Designing a nanobody against a Thorarchaeota Roadblock/LAMTOR2 protein

The target is a Roadblock/LAMTOR2 domain-containing protein from a Thorarchaeota archaeon.

Target sequence: MSTVIGDEWKSLFENNPGFQAFAVCKDGVIIWQTTNWDLVNEAKELAQAPDAAAQSVQVNKVKYSRVASSQESYIGTSGGDEGHFLMTLVQGKTWLMALVAPESLPELAIIDLSRSAIRLIDKV

Starting nanobody, numbered sequentially along the chain: QVQLQESGGGLVQPGGSLRLSCAASGSGLSLDDVGWYRQPPGKQREWVATIWSSGGLMYADSVKGRFAISRDNAKNTVYLQMNDLKPEDTAVYYCNANIGDINSWGQGTQVTVSS

Predicted complex (target, then binder):
Amino acid sequence: MSTVIGDEWKSLFENNPGFQAFAVCKDGVIIWQTTNWDLVNEAKELAQAPDAAAQSVQVNKVKYSRVASSQESYIGTSGGDEGHFLMTLVQGKTWLMALVAPESLPELAIIDLSRSAIRLIDKV
Amino acid sequence: QVQLQESGGGLVQPGGSLRLSCAASGSGLSLDDVGWYRQPPGKQREWVATIWSSGGLMYADSVKGRFAISRDNAKNTVYLQMNDLKPEDTAVYYCNANIGDINSWGQGTQVTVSS
Repeated sequence: MSTVIGDEWKSLFENNPGFQAFAVCKDGVIIWQTTNWDLVNEAKELAQAPDAAAQSVQVNKVKYSRVASSQESYIGTSGGDEGHFLMTLVQGKTWLMALVAPESLPELAIIDLSRSAIRLIDKV
Repeated sequence: QVQLQESGGGLVQPGGSLRLSCAASGSGLSLDDVGWYRQPPGKQREWVATIWSSGGLMYADSVKGRFAISRDNAKNTVYLQMNDLKPEDTAVYYCNANIGDINSWGQGTQVTVSS
């Protein structure tokens, strides 16, 4: 059974296989997440990270240090082989969150994630 | 409403095997991607394995070679075959899936590995 969010994840991964995990957070609550990545207990704090310009975030016990952030985006990078944590705003208080492979360039990957956010406007 | 239900847990000796099941009921919607998680006593819930709708499989390092995830689409059920069980595999096991754009968890099934 495919859904709007599930279809967007499949399209994102098909277009950029560097994405390893994906989630949609609405009003601080995970409404959808890939089944290899559980963000339920961290979602509320993560949703505040872009506005707070958080110097780092903890995601599943991995620390991602901020590379860049704005009111509508966040990029964090791990110091090891854990890759990059990305956020981009859909609208209101709805965020896309993603994990990207360490060999990927996070500044390019967030463009793909932002295109997904645009496609989900008014759909989530 | 779709509900996920785990079953197949129990008490087993080290080196033993169990097969867990995760089934969806209540709406006619099929399972798509499914993940297994576990929560050991006093610890946070941790990812164990995922089966993608494409058939792709992923496993946590701690269970590779011992656990196998599979599905039976006719029964709308996903299985976790757990072999060579160790005391550290003791946990409540949960399945997780997105049903109708809603991330859903089962209530869990207890697995206890002790001599």

Nothing here was measured in an experiment; every structure and every effect on binding is a computational prediction.

Step 1. Problem: Is N98D, in CDR3, an upgrade over the starting design for predicted binding? Solution: No, it's a large downgrade. The binder's Asn98 rests against target Trp32 and hydrogen-bonds to the backbone of target Gln33, whereas the Asp variant cannot be placed reliably. Aspartate has nearly the same shape, but it cannot donate a hydrogen bond, and its charge is probably costly to bury. The starting design remains the incumbent, our best so far.

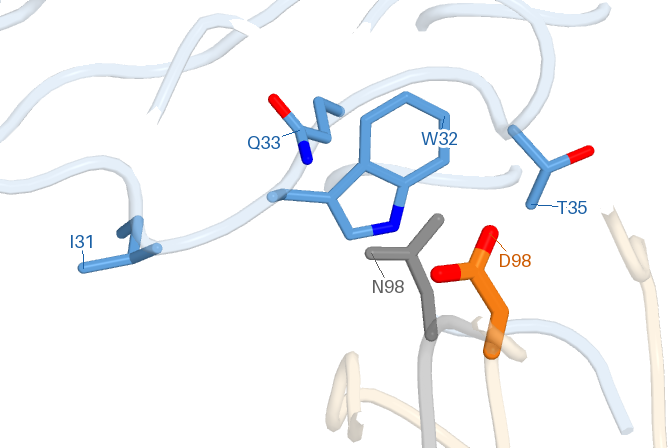
N98D laid onto the earlier pose near target Ile31, Trp32, Gln33 and Thr35, with the old side chain gray, the new one orange and target residues blue. In every panel, a dashed line is a polar contact in that particular model; the text goes by what most predictions agree on, which may be fewer bonds.

Step 2. Problem: Is D101Y, also in CDR3, predicted to be an upgrade? Solution: No, a severe downgrade. The binder's Asp101 lies against target Thr3 and Ile5 and hydrogen-bonds to the backbone of Val4 and Ile5, where a helix begins. The first turn of a helix exposes backbone NH groups, natural partners for a carboxylate. Tyrosine likely cannot fill that role, and no dependable binding arrangement emerges. Asp101 stays.

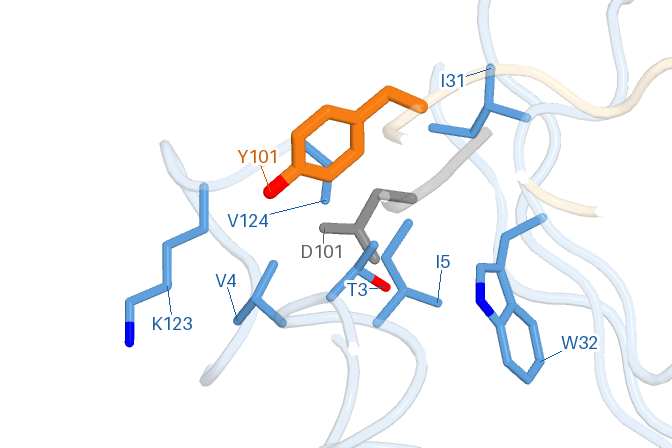
D101Y with target Thr3, Val4, Ile5, Ile31, Trp32, Lys123 and Val124.

Step 3. Problem: Which direction does predicted binding move with G35E, in CDR1? Solution: Steeply downward. The binder's Gly35 only grazes target Thr35, and with glutamate the model finds no convincing complex. A faint contact need not mean spare room: glycine may be what lets the target's loop come so close. We keep it.

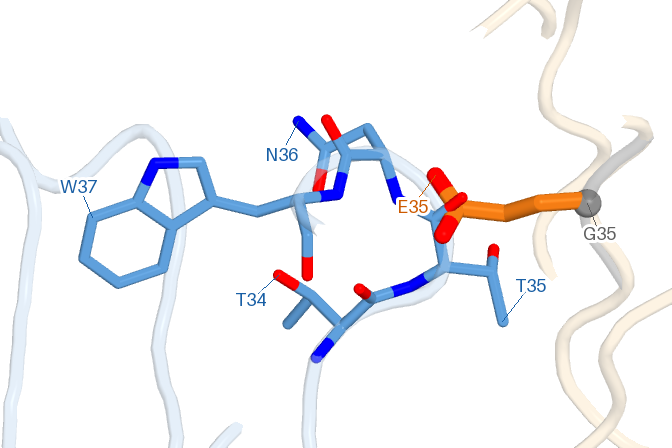
G35E laid onto the earlier pose beside target Thr34, Thr35, Asn36 and Trp37.

Step 4. Problem: What change in predicted affinity results from M58Q, in CDR2? Solution: Predicted affinity rises. The binder's Met58 merely brushes target Asn36, while Gln58 hydrogen-bonds to it. Glutamine has a similar reach but ends in an amide, which plausibly suits this polar loop residue better. The M58Q design becomes the incumbent.

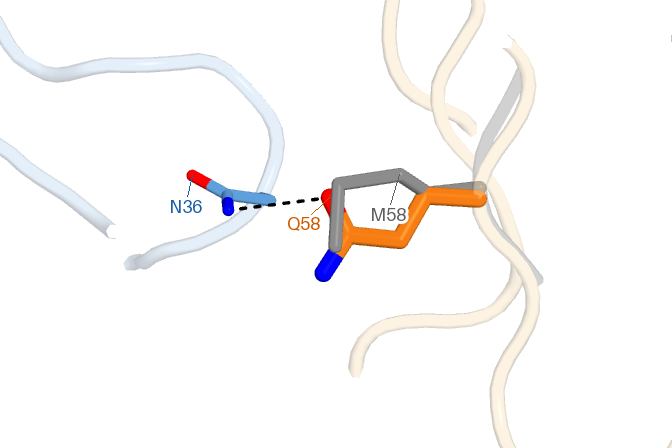
M58Q beside target Asn36.

Step 5. Problem: Is L29K, in CDR1, an upgrade over the incumbent for predicted binding? Solution: No, it's a sideways move. The binder's Leu29 leans on target Met1, whereas Lys29 finds no lasting partner, and the binder's Asp101 loses its hydrogen bond to the target's Val4 backbone. The contacts do not explain why these losses cost so little. Leu29 stays for now.

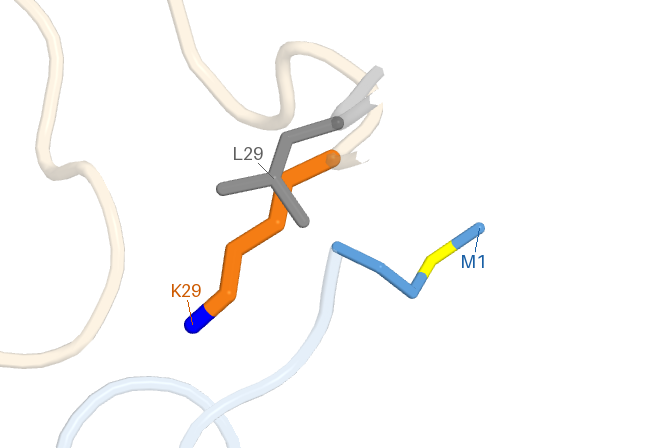
L29K near target Met1.

Step 6. Problem: Is N98I, in CDR3, predicted to be an upgrade? Solution: No, a major downgrade. Ile98 still meets target Trp32 and adds contact with target Thr35, but its hydrocarbon side chain cannot reproduce asparagine's hydrogen bond to the target's Gln33 backbone. The binder's Asn103 picks up that backbone while losing its backbone pairing with target Ile31 and its bond to the Gln33 side chain. The binder's Tyr37 also releases the backbone of target Asp38. The added packing seems a poor trade for this polar network, so Asn98 stays.

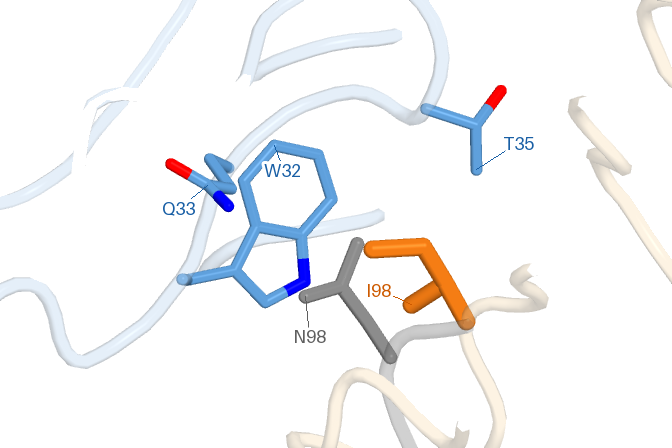
N98I with target Trp32, Gln33 and Thr35.

Step 7. Problem: Which direction does predicted binding move with D33N, in CDR1? Solution: Sharply downward. The binder's Asp33 has only glancing contact with target Trp9 and Thr35. Asn33 settles against that threonine and hydrogen-bonds to its side chain and backbone, and the backbone of binder Gly35 bonds to it too. The binder's Asn103 loses its hydrogen bond to target Gln33, but this hardly accounts for so large a drop. More contacts need not mean a better design, and Asp33 is retained.

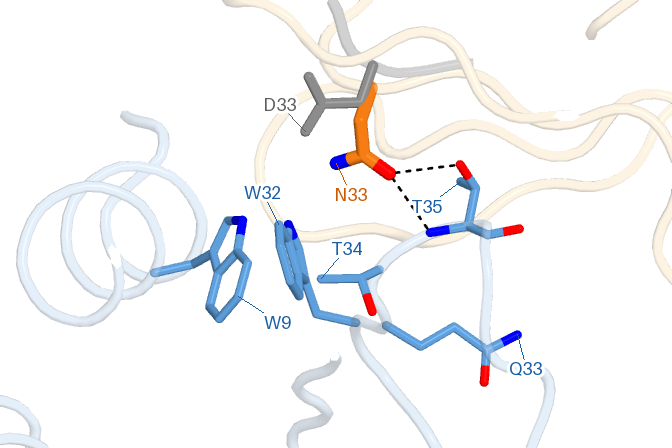
D33N with target Trp9, Trp32, Gln33, Thr34 and Thr35.

Step 8. Problem: What happens to predicted affinity with L29R, in CDR1? Solution: Predicted affinity rises. Arg29 keeps leucine's contact with target Met1, and the binder's Ile99 now joins it there. The binder's Asp101 gives up a hydrogen bond to target Thr3 but gains bonds to Ser2, including a backbone-to-backbone link. Since lysine brought no gain, positive charge alone is an unlikely explanation. Arginine's long chain and flat tip may help settle the target's N-terminus against CDR3. The incumbent now carries L29R+M58Q.

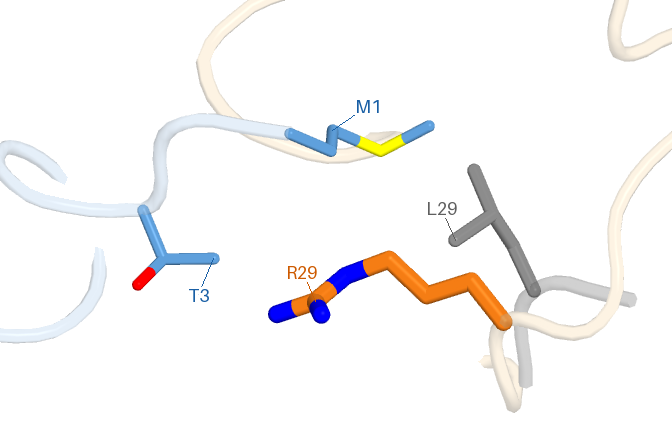
L29R with target Met1 and Thr3.

Step 9. Problem: Is V34I, in CDR1, an upgrade over the incumbent for predicted binding? Solution: No, it's a downgrade. Both valine and isoleucine only skim target Thr35, so the changes lie elsewhere. The binder's Asp33 now hydrogen-bonds to and presses against that threonine, while binder Asn103 loses its bonds to target Ile31 and Gln33, and binder Tyr37 its bond to the target's Asp38 backbone. The extra bulk may shift how the nanobody sits. Val34 stays.

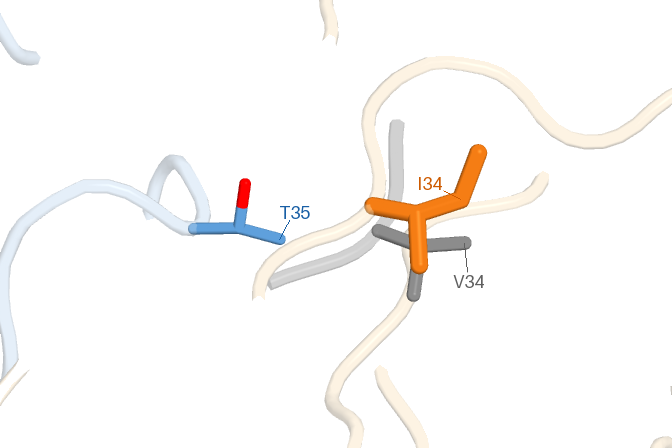
V34I near target Thr35.

Step 10. Problem: Is N98H, in CDR3, predicted to be an upgrade? Solution: No, a large downgrade. His98 preserves the contact with target Trp32 and the hydrogen bond to the target's Gln33 backbone, and also reaches target Thr34 and Thr35. Binder Ser53 and Asn103 gain hydrogen bonds as well. However, binder Tyr37 loses the backbone of target Asp38, Ile99 leaves target Met1, and Asp101 loses its backbone link to target Ser2. Taken with Asp and Ile, this suggests the site needs asparagine's size, neutrality and hydrogen bonding together. We keep Asn98.

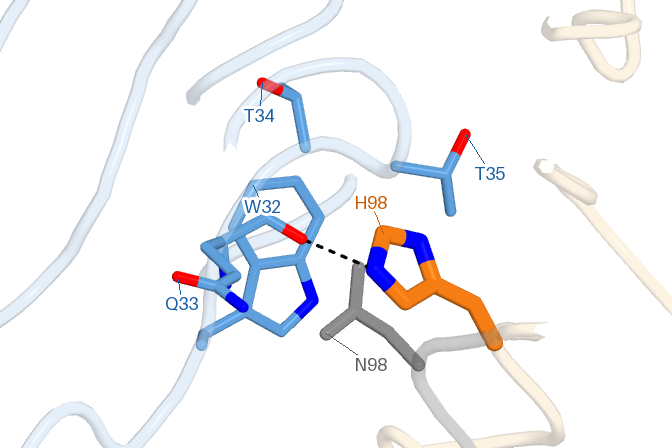
N98H with target Trp32, Gln33, Thr34 and Thr35.

Step 11. Problem: Which direction does predicted binding move with Q58M, which restores the original CDR2 residue? Solution: Downward. The hydrogen bond from binder Gln58 to target Asn36 gives way to a faint touch. Binder Gly100 and Asp101 gain hydrogen bonds to target Trp32 and Gly6, respectively, but Asn103 loses its hold on target Ile31 and Gln33. This mirrors step 4 and supports the value of the amide with Arg29 present too. Gln58 stays.

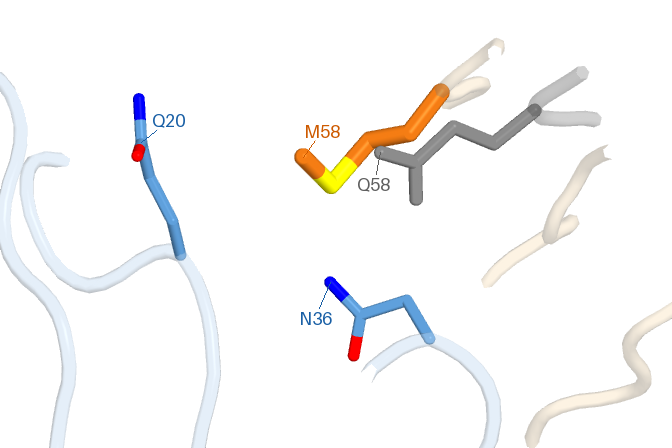
Q58M with target Gln20 and Asn36.

Step 12. Problem: What change in predicted affinity results from W52F, in CDR2? Solution: Predicted affinity falls. The binder's Trp52 spans target Trp9, Thr34 and Asn36, whereas Phe52 just grazes Asn36. The salt bridge from binder Asp32 to target Lys10 disappears, as do the bonds from binder Asn103 to target Ile31 and Gln33. New contacts from binder Thr50, Gly100 and Asp101 do not make up the difference. Tryptophan's larger ring system is probably needed to bridge helix and loop, and it is kept.

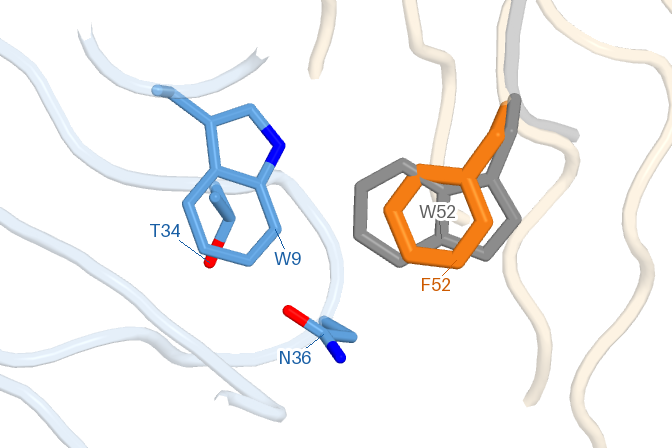
W52F with target Trp9, Thr34 and Asn36.

Step 13. Problem: Is G35A, in CDR1, an upgrade over the incumbent for predicted binding? Solution: No, it's a steep downgrade. Ala35 makes firmer contact with target Thr35 than glycine does, but binder Thr50 loses its hydrogen bond to that residue's backbone. The salt bridges from binder Asp32 to target Lys10 and from binder Arg45 to target Asp38 also go. Even a methyl group appears to wedge the surfaces apart, so Gly35 remains.

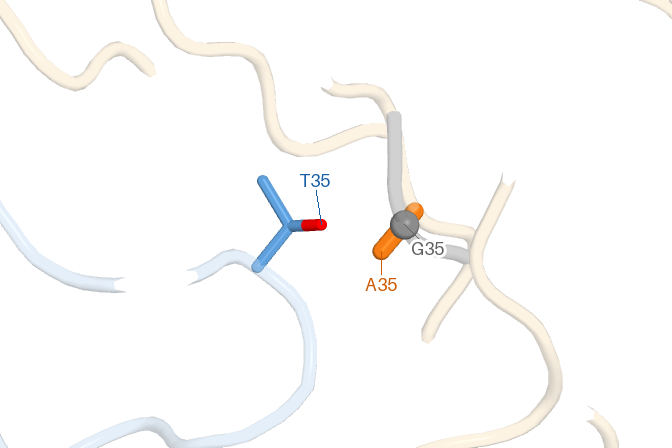
G35A beside target Thr35.

Step 14. Problem: Is D101L, in CDR3, predicted to be an upgrade? Solution: No, a major downgrade. In the incumbent, Asp101 engages the target from Ser2 through Ile5, with hydrogen bonds to Ser2 and the Val4 and Ile5 backbone. Leucine retains only nonpolar contact with Ile5. Binder Arg29 and Ile99 both let go of target Met1, and Asn103 loses its pairing with target Ile31, although Ser53 gains a bond to target Lys10. Leucine resembles aspartate in outline, so the missing carboxylate is the likely cause. Asp101 stays.

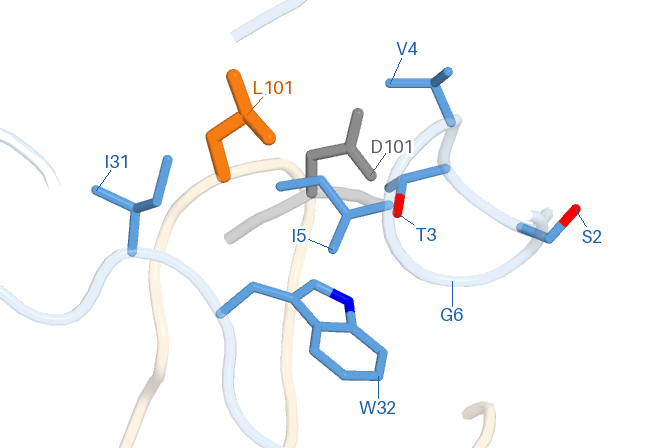
D101L with target Ser2 through Gly6, Ile31 and Trp32.

Step 15. Problem: Which direction does predicted binding move with G35D, in CDR1? Solution: Far downward. Glycine's light touch on target Thr35 is replaced by a complex too uncertain to read contacts from. Aspartate is shorter than glutamate, but neutral alanine also fares badly, so lack of space is the simplest shared explanation. The incumbent stands.

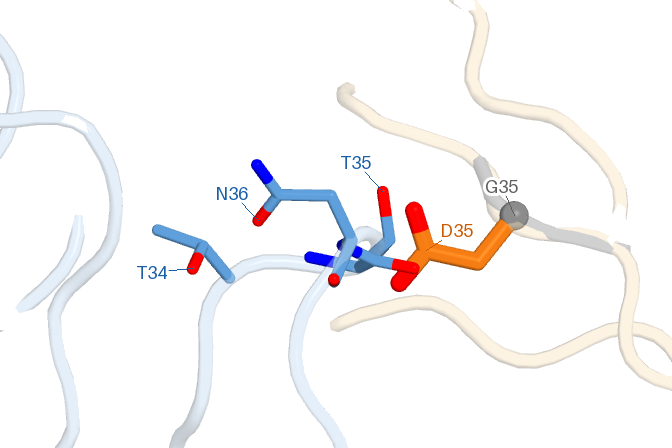
G35D laid onto the earlier pose beside target Thr34, Thr35 and Asn36.

Step 16. Problem: What happens to predicted affinity with G100N, in CDR3? Solution: Predicted affinity holds about steady. The binder's Gly100 brushes target Met1, Ser2, Thr3 and Trp32, while Asn100 makes no persistent contact. Next door, Asp101 gains a hydrogen bond to the target's Gly6 backbone and contact with target Trp32, but Ile99 loses target Met1. These shifts may roughly cancel, and asparagine often tolerates the backbone turns that glycine adopts. Gly100 is kept.

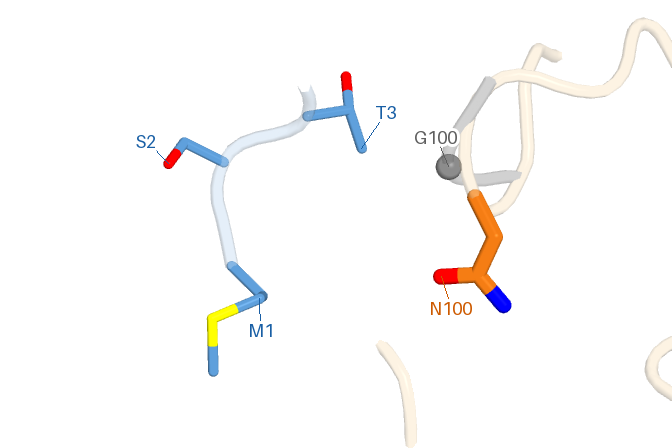
G100N near target Met1, Ser2 and Thr3.

Step 17. Problem: Is V34R, in CDR1, an upgrade over the incumbent for predicted binding? Solution: No, it's a downgrade. Despite its length, Arg34 has no more contact with target Thr35 than valine does. As with isoleucine, binder Asp33 engages that threonine, while Asn103 comes away from target Gln33. Here Arg29 also loses target Met1. Both larger side chains seem to act indirectly, disturbing contacts made by other residues, so Val34 stays.

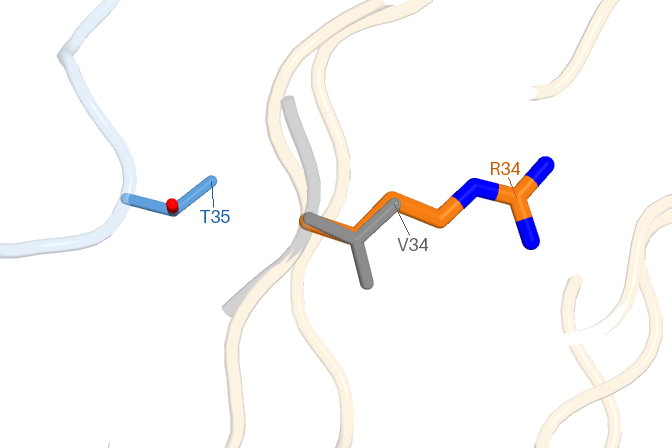
V34R near target Thr35.

Step 18. Problem: Is D101I, in CDR3, predicted to be an upgrade? Solution: No, a severe downgrade. Asp101 hydrogen-bonds to target Ser2, Val4 and Ile5, whereas the isoleucine variant yields no trustworthy placement. Like tyrosine and leucine, it presumably leaves the start of the target's helix without a suitable polar partner. The incumbent is unchanged.

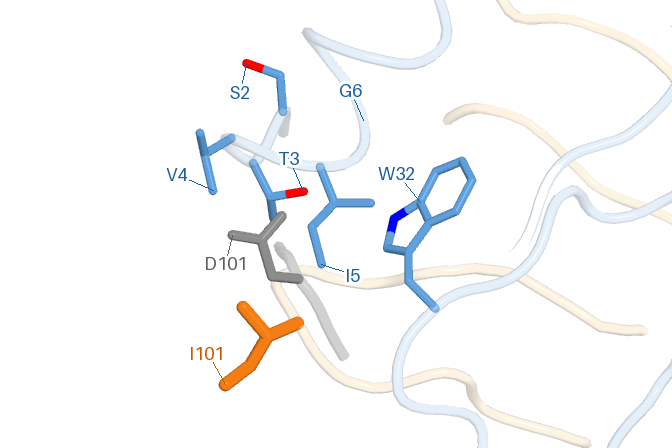
D101I with target Ser2 through Gly6 and Trp32.

The best design overall carries L29R+M58Q. It is predicted to bind far better than the starting nanobody, and its interface is modelled with confidence.

Final sequence: QVQLQESGGGLVQPGGSLRLSCAASGSGRSLDDVGWYRQPPGKQREWVATIWSSGGLQYADSVKGRFAISRDNAKNTVYLQMNDLKPEDTAVYYCNANIGDINSWGQGTQVTVSS

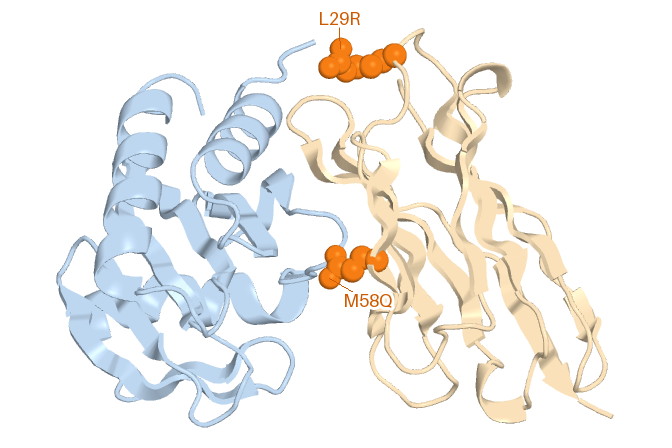
The whole final complex, with the target pale blue, the binder pale orange and the side chains that differ from the start as orange spheres.

So what does this target want from a binder? At its N-terminus, the predictions favor aspartate at binder position 101 to meet Ser2 and the exposed helix backbone, and arginine at 29, which shares target Met1 with Ile99. Along the target strand from Ile31 to Gln33, they favor the small neutral amide of Asn98, with Asn103 pairing alongside.

At the target loop from Thr34 to Asp38, they favor glycine at binder position 35 for a close approach, tryptophan at 52 for broad coverage, and glutamine at 58 to hydrogen-bond with target Asn36. Binder Tyr37, Arg45, Trp47, Thr50 and Trp105 also hold this loop, and binder Asp32 pairs with target Lys10, though none of these was mutated.

The predictions argue against adding a side chain at binder position 35, enlarging Val34, shrinking Trp52, turning Asp33 into asparagine, swapping Asn98 for a charged, nonpolar or bulkier residue, or making position 101 hydrophobic. Above all, they favor preserving the existing hydrogen bonds: variants that crowd new contacts around target Thr35 repeatedly lose others and are predicted to bind worse.